# Side-chain substitutions in a minibinder against PilM

The target is the pilus assembly protein PilM from an Acidobacteriota bacterium.

Target sequence: MSEPASPPMGRLDAVDVGSKKLTVQTEFFSRPTWRIETKIYLGGALKKVYTEDLAATPEPELQRRVDSFHQEKMDEIVSGLRRLSQ

Starting binder sequence: MSKEEKLEKLFKSAEKTLLKLKKKAKDENLKDHALMSIEVVLSFEDMSVEQAKNQVKLFIKEAKKQGVKSKKLYNLLEKYYKEYKQIKESQ

In silico complex, binder last:
Amino acid sequence: MSEPASPPMGRLDAVDVGSKKLTVQTEFFSRPTWRIETKIYLGGALKKVYTEDLAATPEPELQRRVDSFHQEKMDEIVSGLRRLSQ
Amino acid sequence: MSKEEKLEKLFKSAEKTLLKLKKKAKDENLKDHALMSIEVVLSFEDMSVEQAKNQVKLFIKEAKKQGVKSKKLYNLLEKYYKEYKQIKESQ
């Protein structure tokens, strides 16, 4: 799949977990296919990768989907941290 | 040397150097960002040159927001981006 004419910008946010941070990094990849990856780090260590296939996504919608996928993972993390703190 | 071989050499060199930075760093925030930056550089292979540039800028912006003040880390990331760009744009 070729590169989009206007590739979406990624997102990067951090959530405090005691003295450490969880870092949520969402990136768009054009090769081998269009996809999103959201990487979760605890401190600097990669803990989890979530992927969504975007091969069928129209190019004008890519940025919106990157942003919403990132926010979905941020919301899931915040919800999960609240459960662990109970 | 083929583009693939040049990229592999770049990524191996970057990983080795960034791990050394992580090991020598005394600041925990710097250690964490040095380790995460390995993934940033390794991810270039599946990105366009424009995307790789934006990813480095985003990573550096957020590292600075978190108080990481390592000119060495930032110079290394910019250097690896420039090398990636040169390899991708060579004939």
């Amino acid at each position: 799949m070729s590169e989009p004419a206007s590739p979406p910008m990624g997102r990067l946010d951090a959530v405090d977990v005691g003295s450490k941070k969880l870092t949520v990094q969402t990136e768009f990849f054009s090769r081998p296919t269009w996809r999103i990856e959201t990487k979760i780090y605890l401190g600097g260590a990669l803990k989890k990768v979530y992927t969504e296939d975007l091969a069928a996504t129209p190019e004008p919608e890519l940025q919106r989907r990157v942003d919403s996928f990132h926010q979905e993972k941020m919301d899931e993390i915040v919800s999960g941290l609240r459960r662990l703190s109970q | 040397m083929s583009k693939e071989e040049k990229l592999e050499k770049l990524f191996k060199s970057a990983e080795k150097t960034l791990l050394k930075l992580k090991k020598k760093a005394k600041d925990e925030n710097l250690k964490d960002h040095a380790l995460m930056s390995i993934e940033v550089v390794l991810s270039f292979e599946d990105m366009s040159v424009e995307q790789a540039k934006n990813q480095v800028k985003l990573f550096i912006k957020e590292a600075k927001k978190q108080g990481v003040k390592s000119k060495k880390l930032y110079n290394l990331l910019e250097k690896y981006y420039k090398e990636y760009k040169q390899i991708k744009e060579s004939q």

All structures here, and all judgments of whether a change strengthens, weakens or preserves binding, are computed rather than measured.

1. The first variant is D46->L, in binder helix 2, and its predicted binding is far weaker than that of the starting design. D46 lies against target F29 and R31, pairs its backbone with those of S30 and R31, and forms a salt bridge with R35. With leucine, the binder has no reliable placement, so there are no new contacts to read. A sizeable, purely hydrophobic side chain may be a poor match for this polar patch. The starting sequence remains the working design.

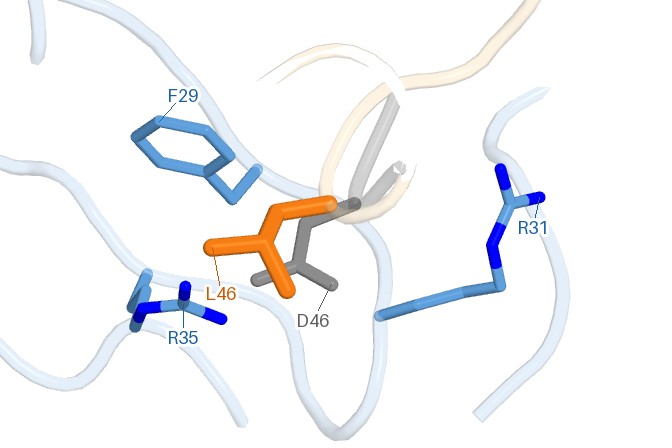
D46->L laid onto the earlier pose beside target F29, R31 and R35, with the old side chain gray, the new one orange and target residues blue. Throughout, dashed lines are the polar contacts of just the one model drawn; the text counts only contacts that most of the models share.

2. If S43->I were made in helix 2, binding would probably be severely compromised. The serine rests on target F29 and hydrogen bonds to target K39, whereas the isoleucine variant cannot be positioned with confidence. Besides removing a hydroxyl, isoleucine adds branched bulk, which may be too much where the helix runs close to the target's strands. S43 stays.

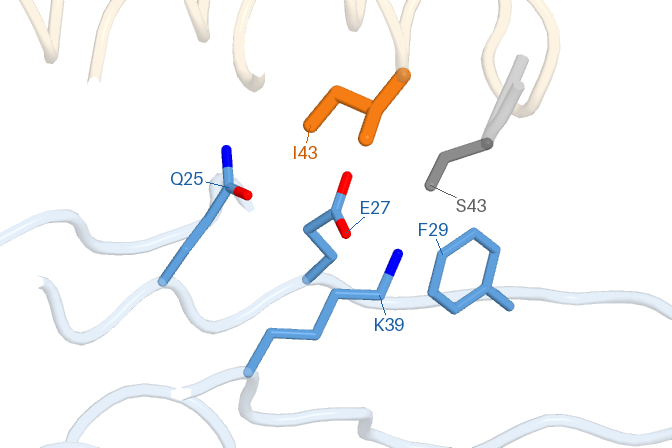
S43->I with target Q25, E27, F29 and K39.

3. Versus the working design, the L58->F variant is probably a much weaker binder. From helix 3, L58 covers target G10, R11 and L12, where a loop leads into a strand. Phenylalanine is also hydrophobic, yet it leaves the complex poorly defined. That suggests a problem of shape, with a broad, rigid ring unable to sit where leucine does.

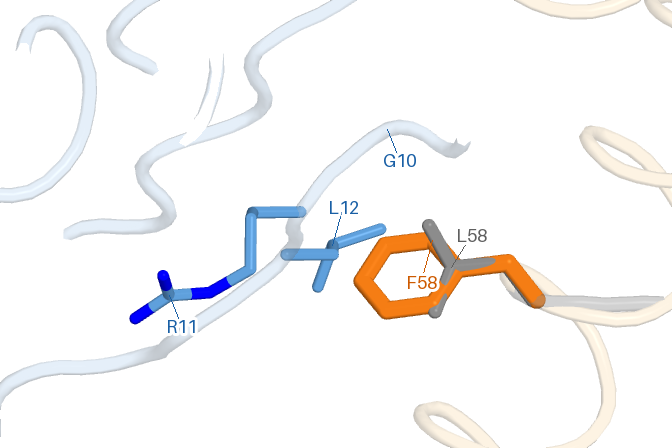
L58->F laid onto the earlier pose, with target G10, R11 and L12.

4. D46->A is predicted to make binding far weaker. Alanine gives up the aspartate's charge pairing with target R35 and offers less surface to F29 and R31, and no dependable binding mode emerges. Since both a small and a large apolar residue fare badly, excess bulk cannot be the whole story, and the position may need a polar group.

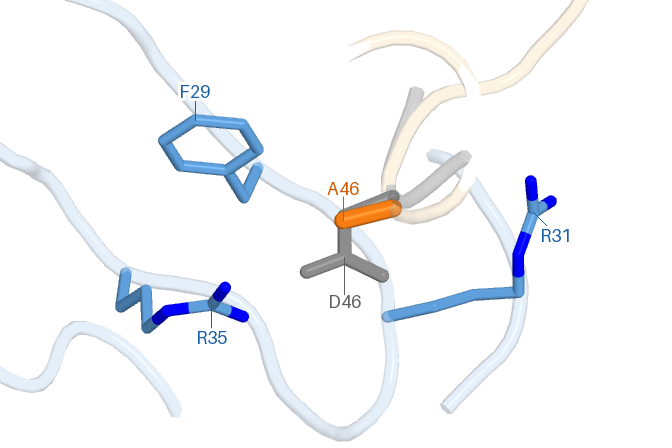
D46->A with target F29, R31 and R35.

5. There is reason to expect that E50->I, near the start of helix 3, weakens binding greatly. The glutamate's only contact is with P7 in a target loop, and the variant's position on the target is uncertain. Isoleucine could in principle lie against a proline quite well, so the contacts do not explain a loss this large. E50 is retained.

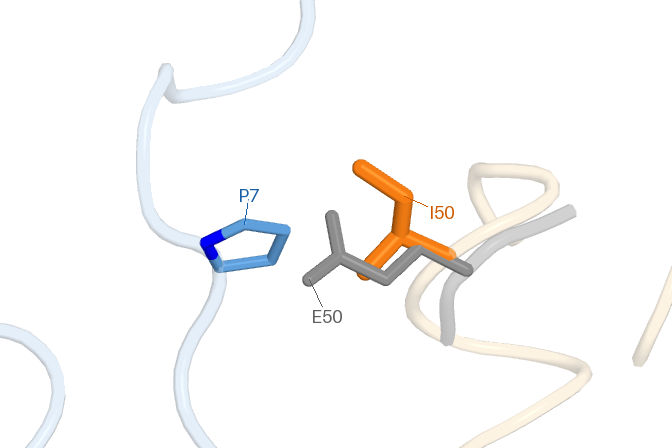
E50->I with target P7.

6. Next is D46->T, whose predicted binding is stronger than that of the working design. Threonine keeps the contact with target F29 but loses the R35 salt bridge, the R31 packing and the backbone bonds to S30 and R31. Binder S43 also lets go of target F29 and K39, and binder M47 loses its backbone bond to R31. These losses hardly account for a gain, though they show that the salt bridge is dispensable in the model. Threonine may do better than leucine and alanine because it is both compact and polar. T46 enters the working design.

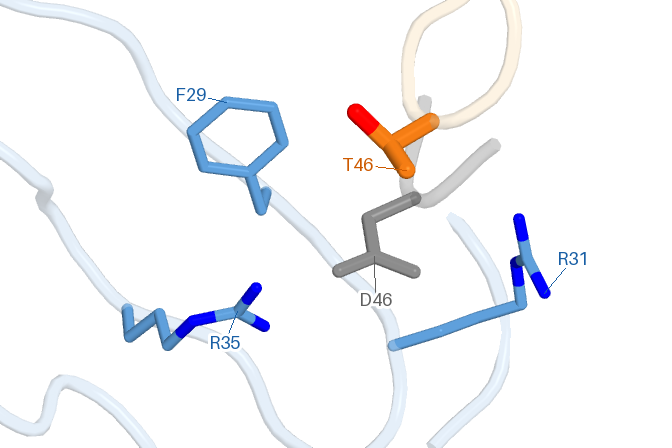
D46->T with target F29, R31 and R35.

7. With Q51->S in helix 3, binding would probably be badly impaired. Glutamine lies on target P7 and reaches the backbone of P8 and F28 with hydrogen bonds, while serine only grazes P7. Elsewhere, binder S43 regains its contacts, T46 trades target F29 for a backbone bond to S30, and binder F59 comes off target L12. In this background the long side chain may help hold helix 3 in place, and Q51 stays.

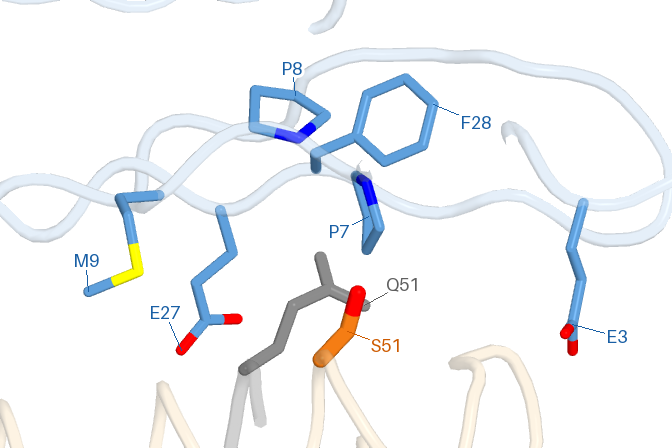
Q51->S with target E3, P7, P8, M9, E27 and F28.

8. Compared with the working design, L35->I probably gives a far weaker binder. L35, in helix 2, sits against target G44, a loop residue that offers only backbone to rest on. The isomer yields no trustworthy arrangement of the two chains. Moving the branch point nearer the helix backbone may spoil a close fit, even with size and hydrophobicity essentially unchanged.

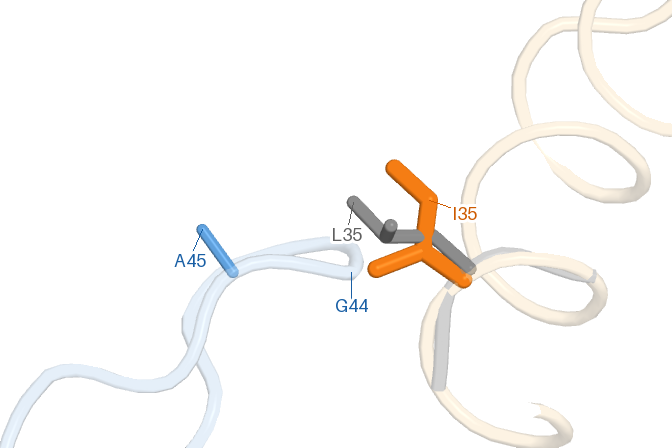
L35->I laid onto the earlier pose, with target G44 and A45.

9. E39->F, also in helix 2, makes modelled binding much weaker. The binder's glutamate forms a salt bridge with target K39 and leans on target Y41. With phenylalanine the model settles on no clear complex. The ring is plausibly too bulky for the space beside the tyrosine, and the working design keeps E39.

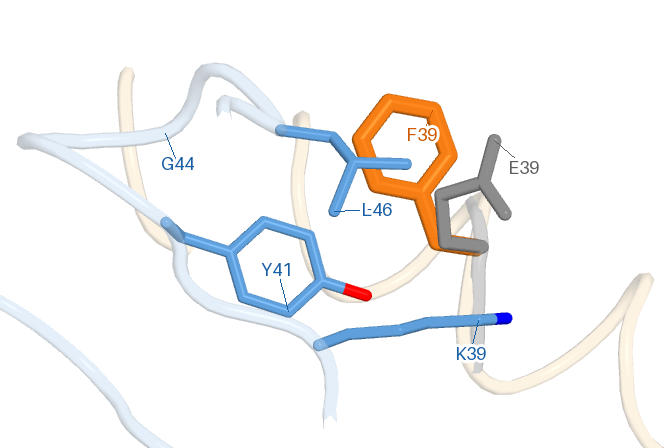
E39->F laid onto the earlier pose, with target K39, Y41, G44 and L46.

10. Q55->R, in helix 3, can be expected to weaken binding sharply. Q55 lies against E27 on a target strand. An arginine might seem a natural partner for that acid, but the variant has no convincing placement in which to see such a pair. The longer, charged side chain may simply not fit where the neutral amide does.

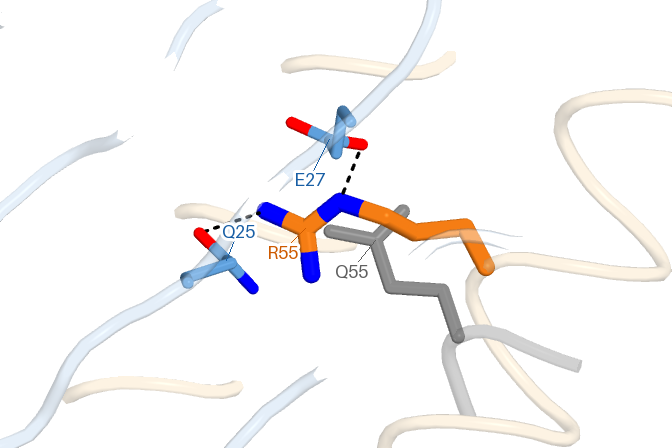
Q55->R with target Q25 and E27.

11. For E62->F, further along helix 3, predicted binding is far stronger than that of the working design. Glutamate touches target L12 and A14, and phenylalanine keeps both while extending to D13 and T23. The likely benefit is that a broad apolar ring replaces a charge over a largely hydrophobic strand surface. Other contacts shift too: binder S43 takes over target F29 from T46, the backbones of binder T46 and M47 bond to target R31, and binder Q66 stops packing against target K21. F62 is carried forward alongside T46.

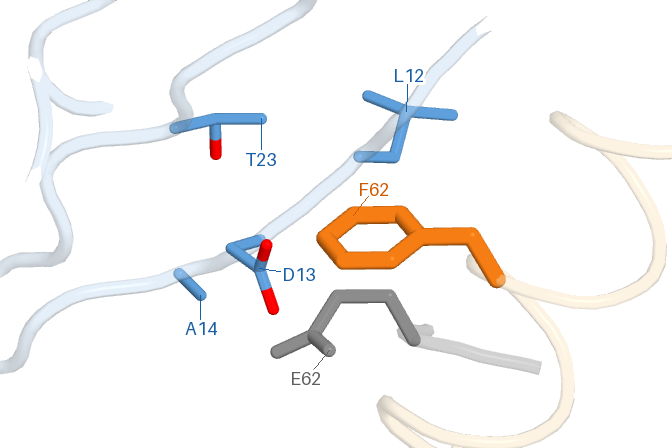
E62->F with target L12, D13, A14 and T23.

12. If K88->E were made in helix 4, binding would probably be about the same. The lysine puts a positive charge near target R31, and glutamate turns that into a salt bridge, while binder T46 picks up target F29. The pairing looks attractive, but an ion pair with a loop arginine may gain little in competition with water. The working design keeps K88.

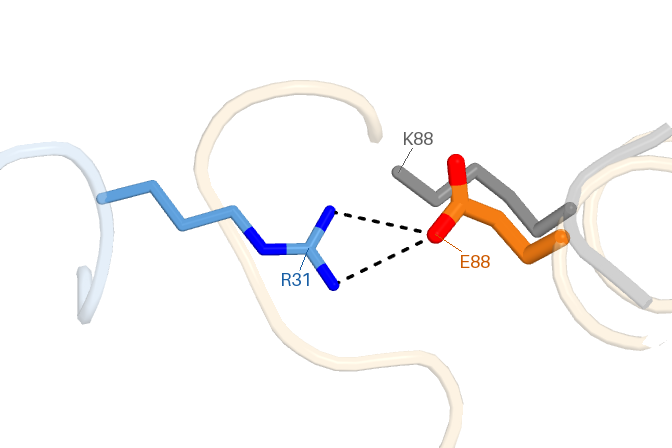
K88->E with target R31.

13. Against the working design, the E39->D variant is probably the weaker binder. Shorter by one methylene, aspartate hydrogen bonds to target Y41 in place of the glutamate's Y41 packing and K39 salt bridge. Binder Q55 switches its hydrogen bond from target Q25 to E27, binder E50 leaves target P7, and T46 exchanges its backbone bond to target R31 for contact with F29. The cost may come from the lost packing or from these wider shifts, and conserving the charge does not prevent it.

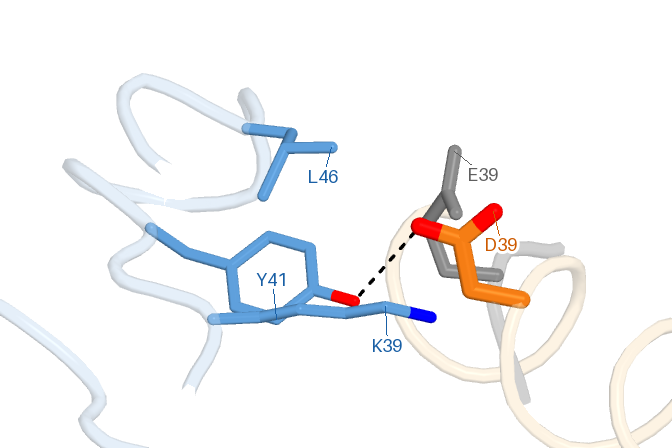
E39->D with target K39, Y41 and L46.

14. Q66->N, in helix 3, is computed to make binding far weaker. Glutamine hydrogen bonds to target K21, which asparagine scarcely reaches. Binder T46 gains contact with target F29, but the hydrogen bonds from binder T46 and Y84 to target R31 and from binder Q55 to target Q25 disappear. The amide is the same, so reach seems to be what matters, and Q66 stays.

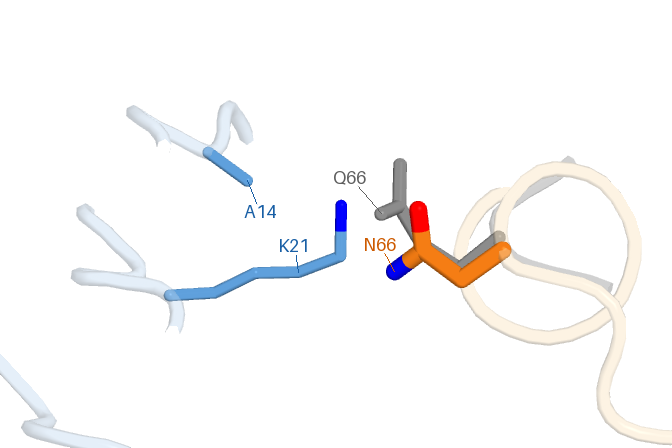
Q66->N with target A14 and K21.

15. There is reason to expect that Q51->S, now tried with F62 present, makes binding stronger. Glutamine lies against target P7 and F28 and bonds to the F28 backbone, whereas serine only brushes the two. This time no contacts are lost elsewhere, and binder T46 gains a hydrogen bond to target R35. The background differs from that of trial 7 only at position 62. Perhaps, with the ring securing helix 3, a smaller residue at 51 lets the neighbouring region settle. S51 joins the working design.

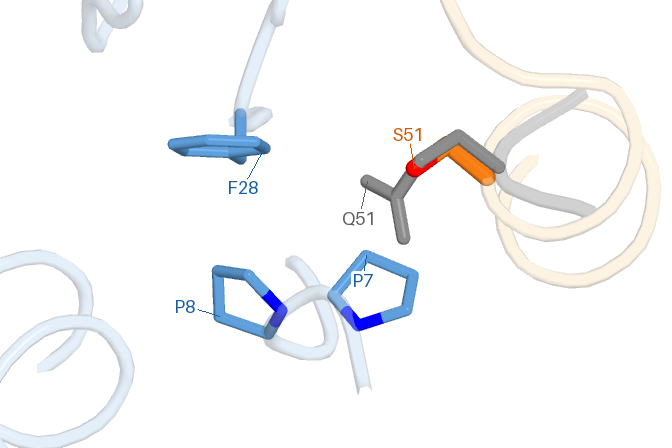
Q51->S with target P7, P8 and F28.

16. The variant assessed here is Y84->R, in helix 4, and its predicted binding falls far below that of the working design. Tyrosine hydrogen bonds to target R31, and with arginine the binder can no longer be placed reliably. A reasonable reading is that a hydrogen-bond partner has become a repelling charge, in a spot where binder K88 is already close to R31.

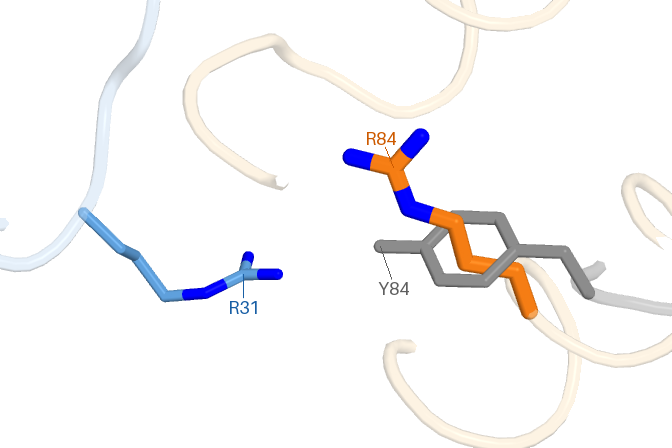
Y84->R laid onto the earlier pose, with target R31.

17. With E39->S, binding would probably be essentially unchanged. Serine still rests against target Y41 but gives up the salt bridge with target K39 and the contact with L46. The bridge therefore seems to contribute little in this background. Packing against Y41, which glutamate and serine share and aspartate lacks, may matter more. The substitution is not carried forward.

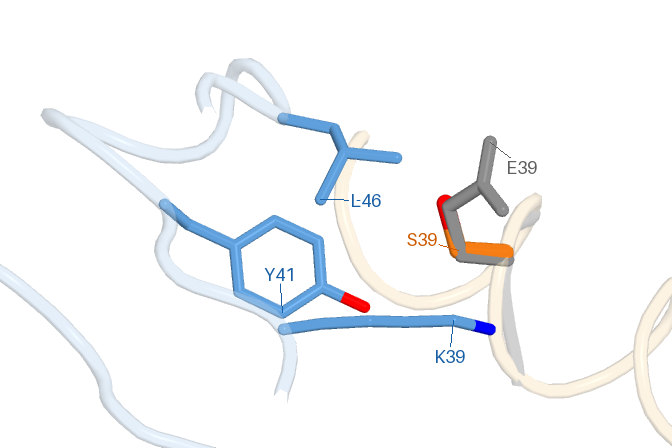
E39->S with target K39, Y41 and L46.

The best design overall combines D46->T, Q51->S and E62->F, and is predicted to bind far more strongly than the start, with a confidently modelled interface.

Final sequence: MSKEEKLEKLFKSAEKTLLKLKKKAKDENLKDHALMSIEVVLSFETMSVESAKNQVKLFIKFAKKQGVKSKKLYNLLEKYYKEYKQIKESQ

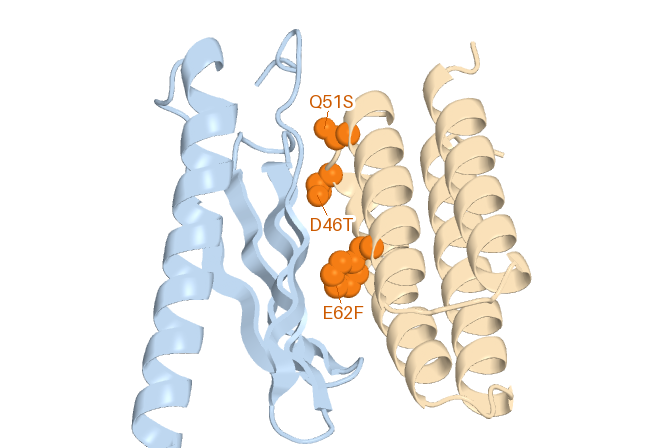
The whole final complex, with the target pale blue, the binder pale orange and the side chains that differ from the start as orange spheres.

Against this target, the predictions favor a hydrophobic face on binder helix 3, with L58, F59 and F62 gathered around target L12. An aromatic ring at 62 gives the largest gain, while 58 prefers leucine to a ring. On either side they favor glutamines at 55 and 66, which reach target Q25 and K21, and glutamate over isoleucine at 50. Serine at 51 is favored only with F62 present.

On binder helix 2, they favor leucine at 35 against the target's G44 loop, glutamate or serine at 39 against Y41, serine at 43 against F29, and a compact polar residue at 46, best of those tried being threonine, beside R31 and R35. On helix 4, they favor tyrosine at 84 as a partner for target R31.

The changes to avoid are purely apolar side chains at 46, added hydrophobic bulk at 39 or 43, arginine at 55 or 84, and the seemingly conservative L35->I, E39->D and Q66->N. Salt bridges from 39, 46 or 88 bring little predicted advantage in themselves, and the models appear to reward shape and reach more than charge pairing.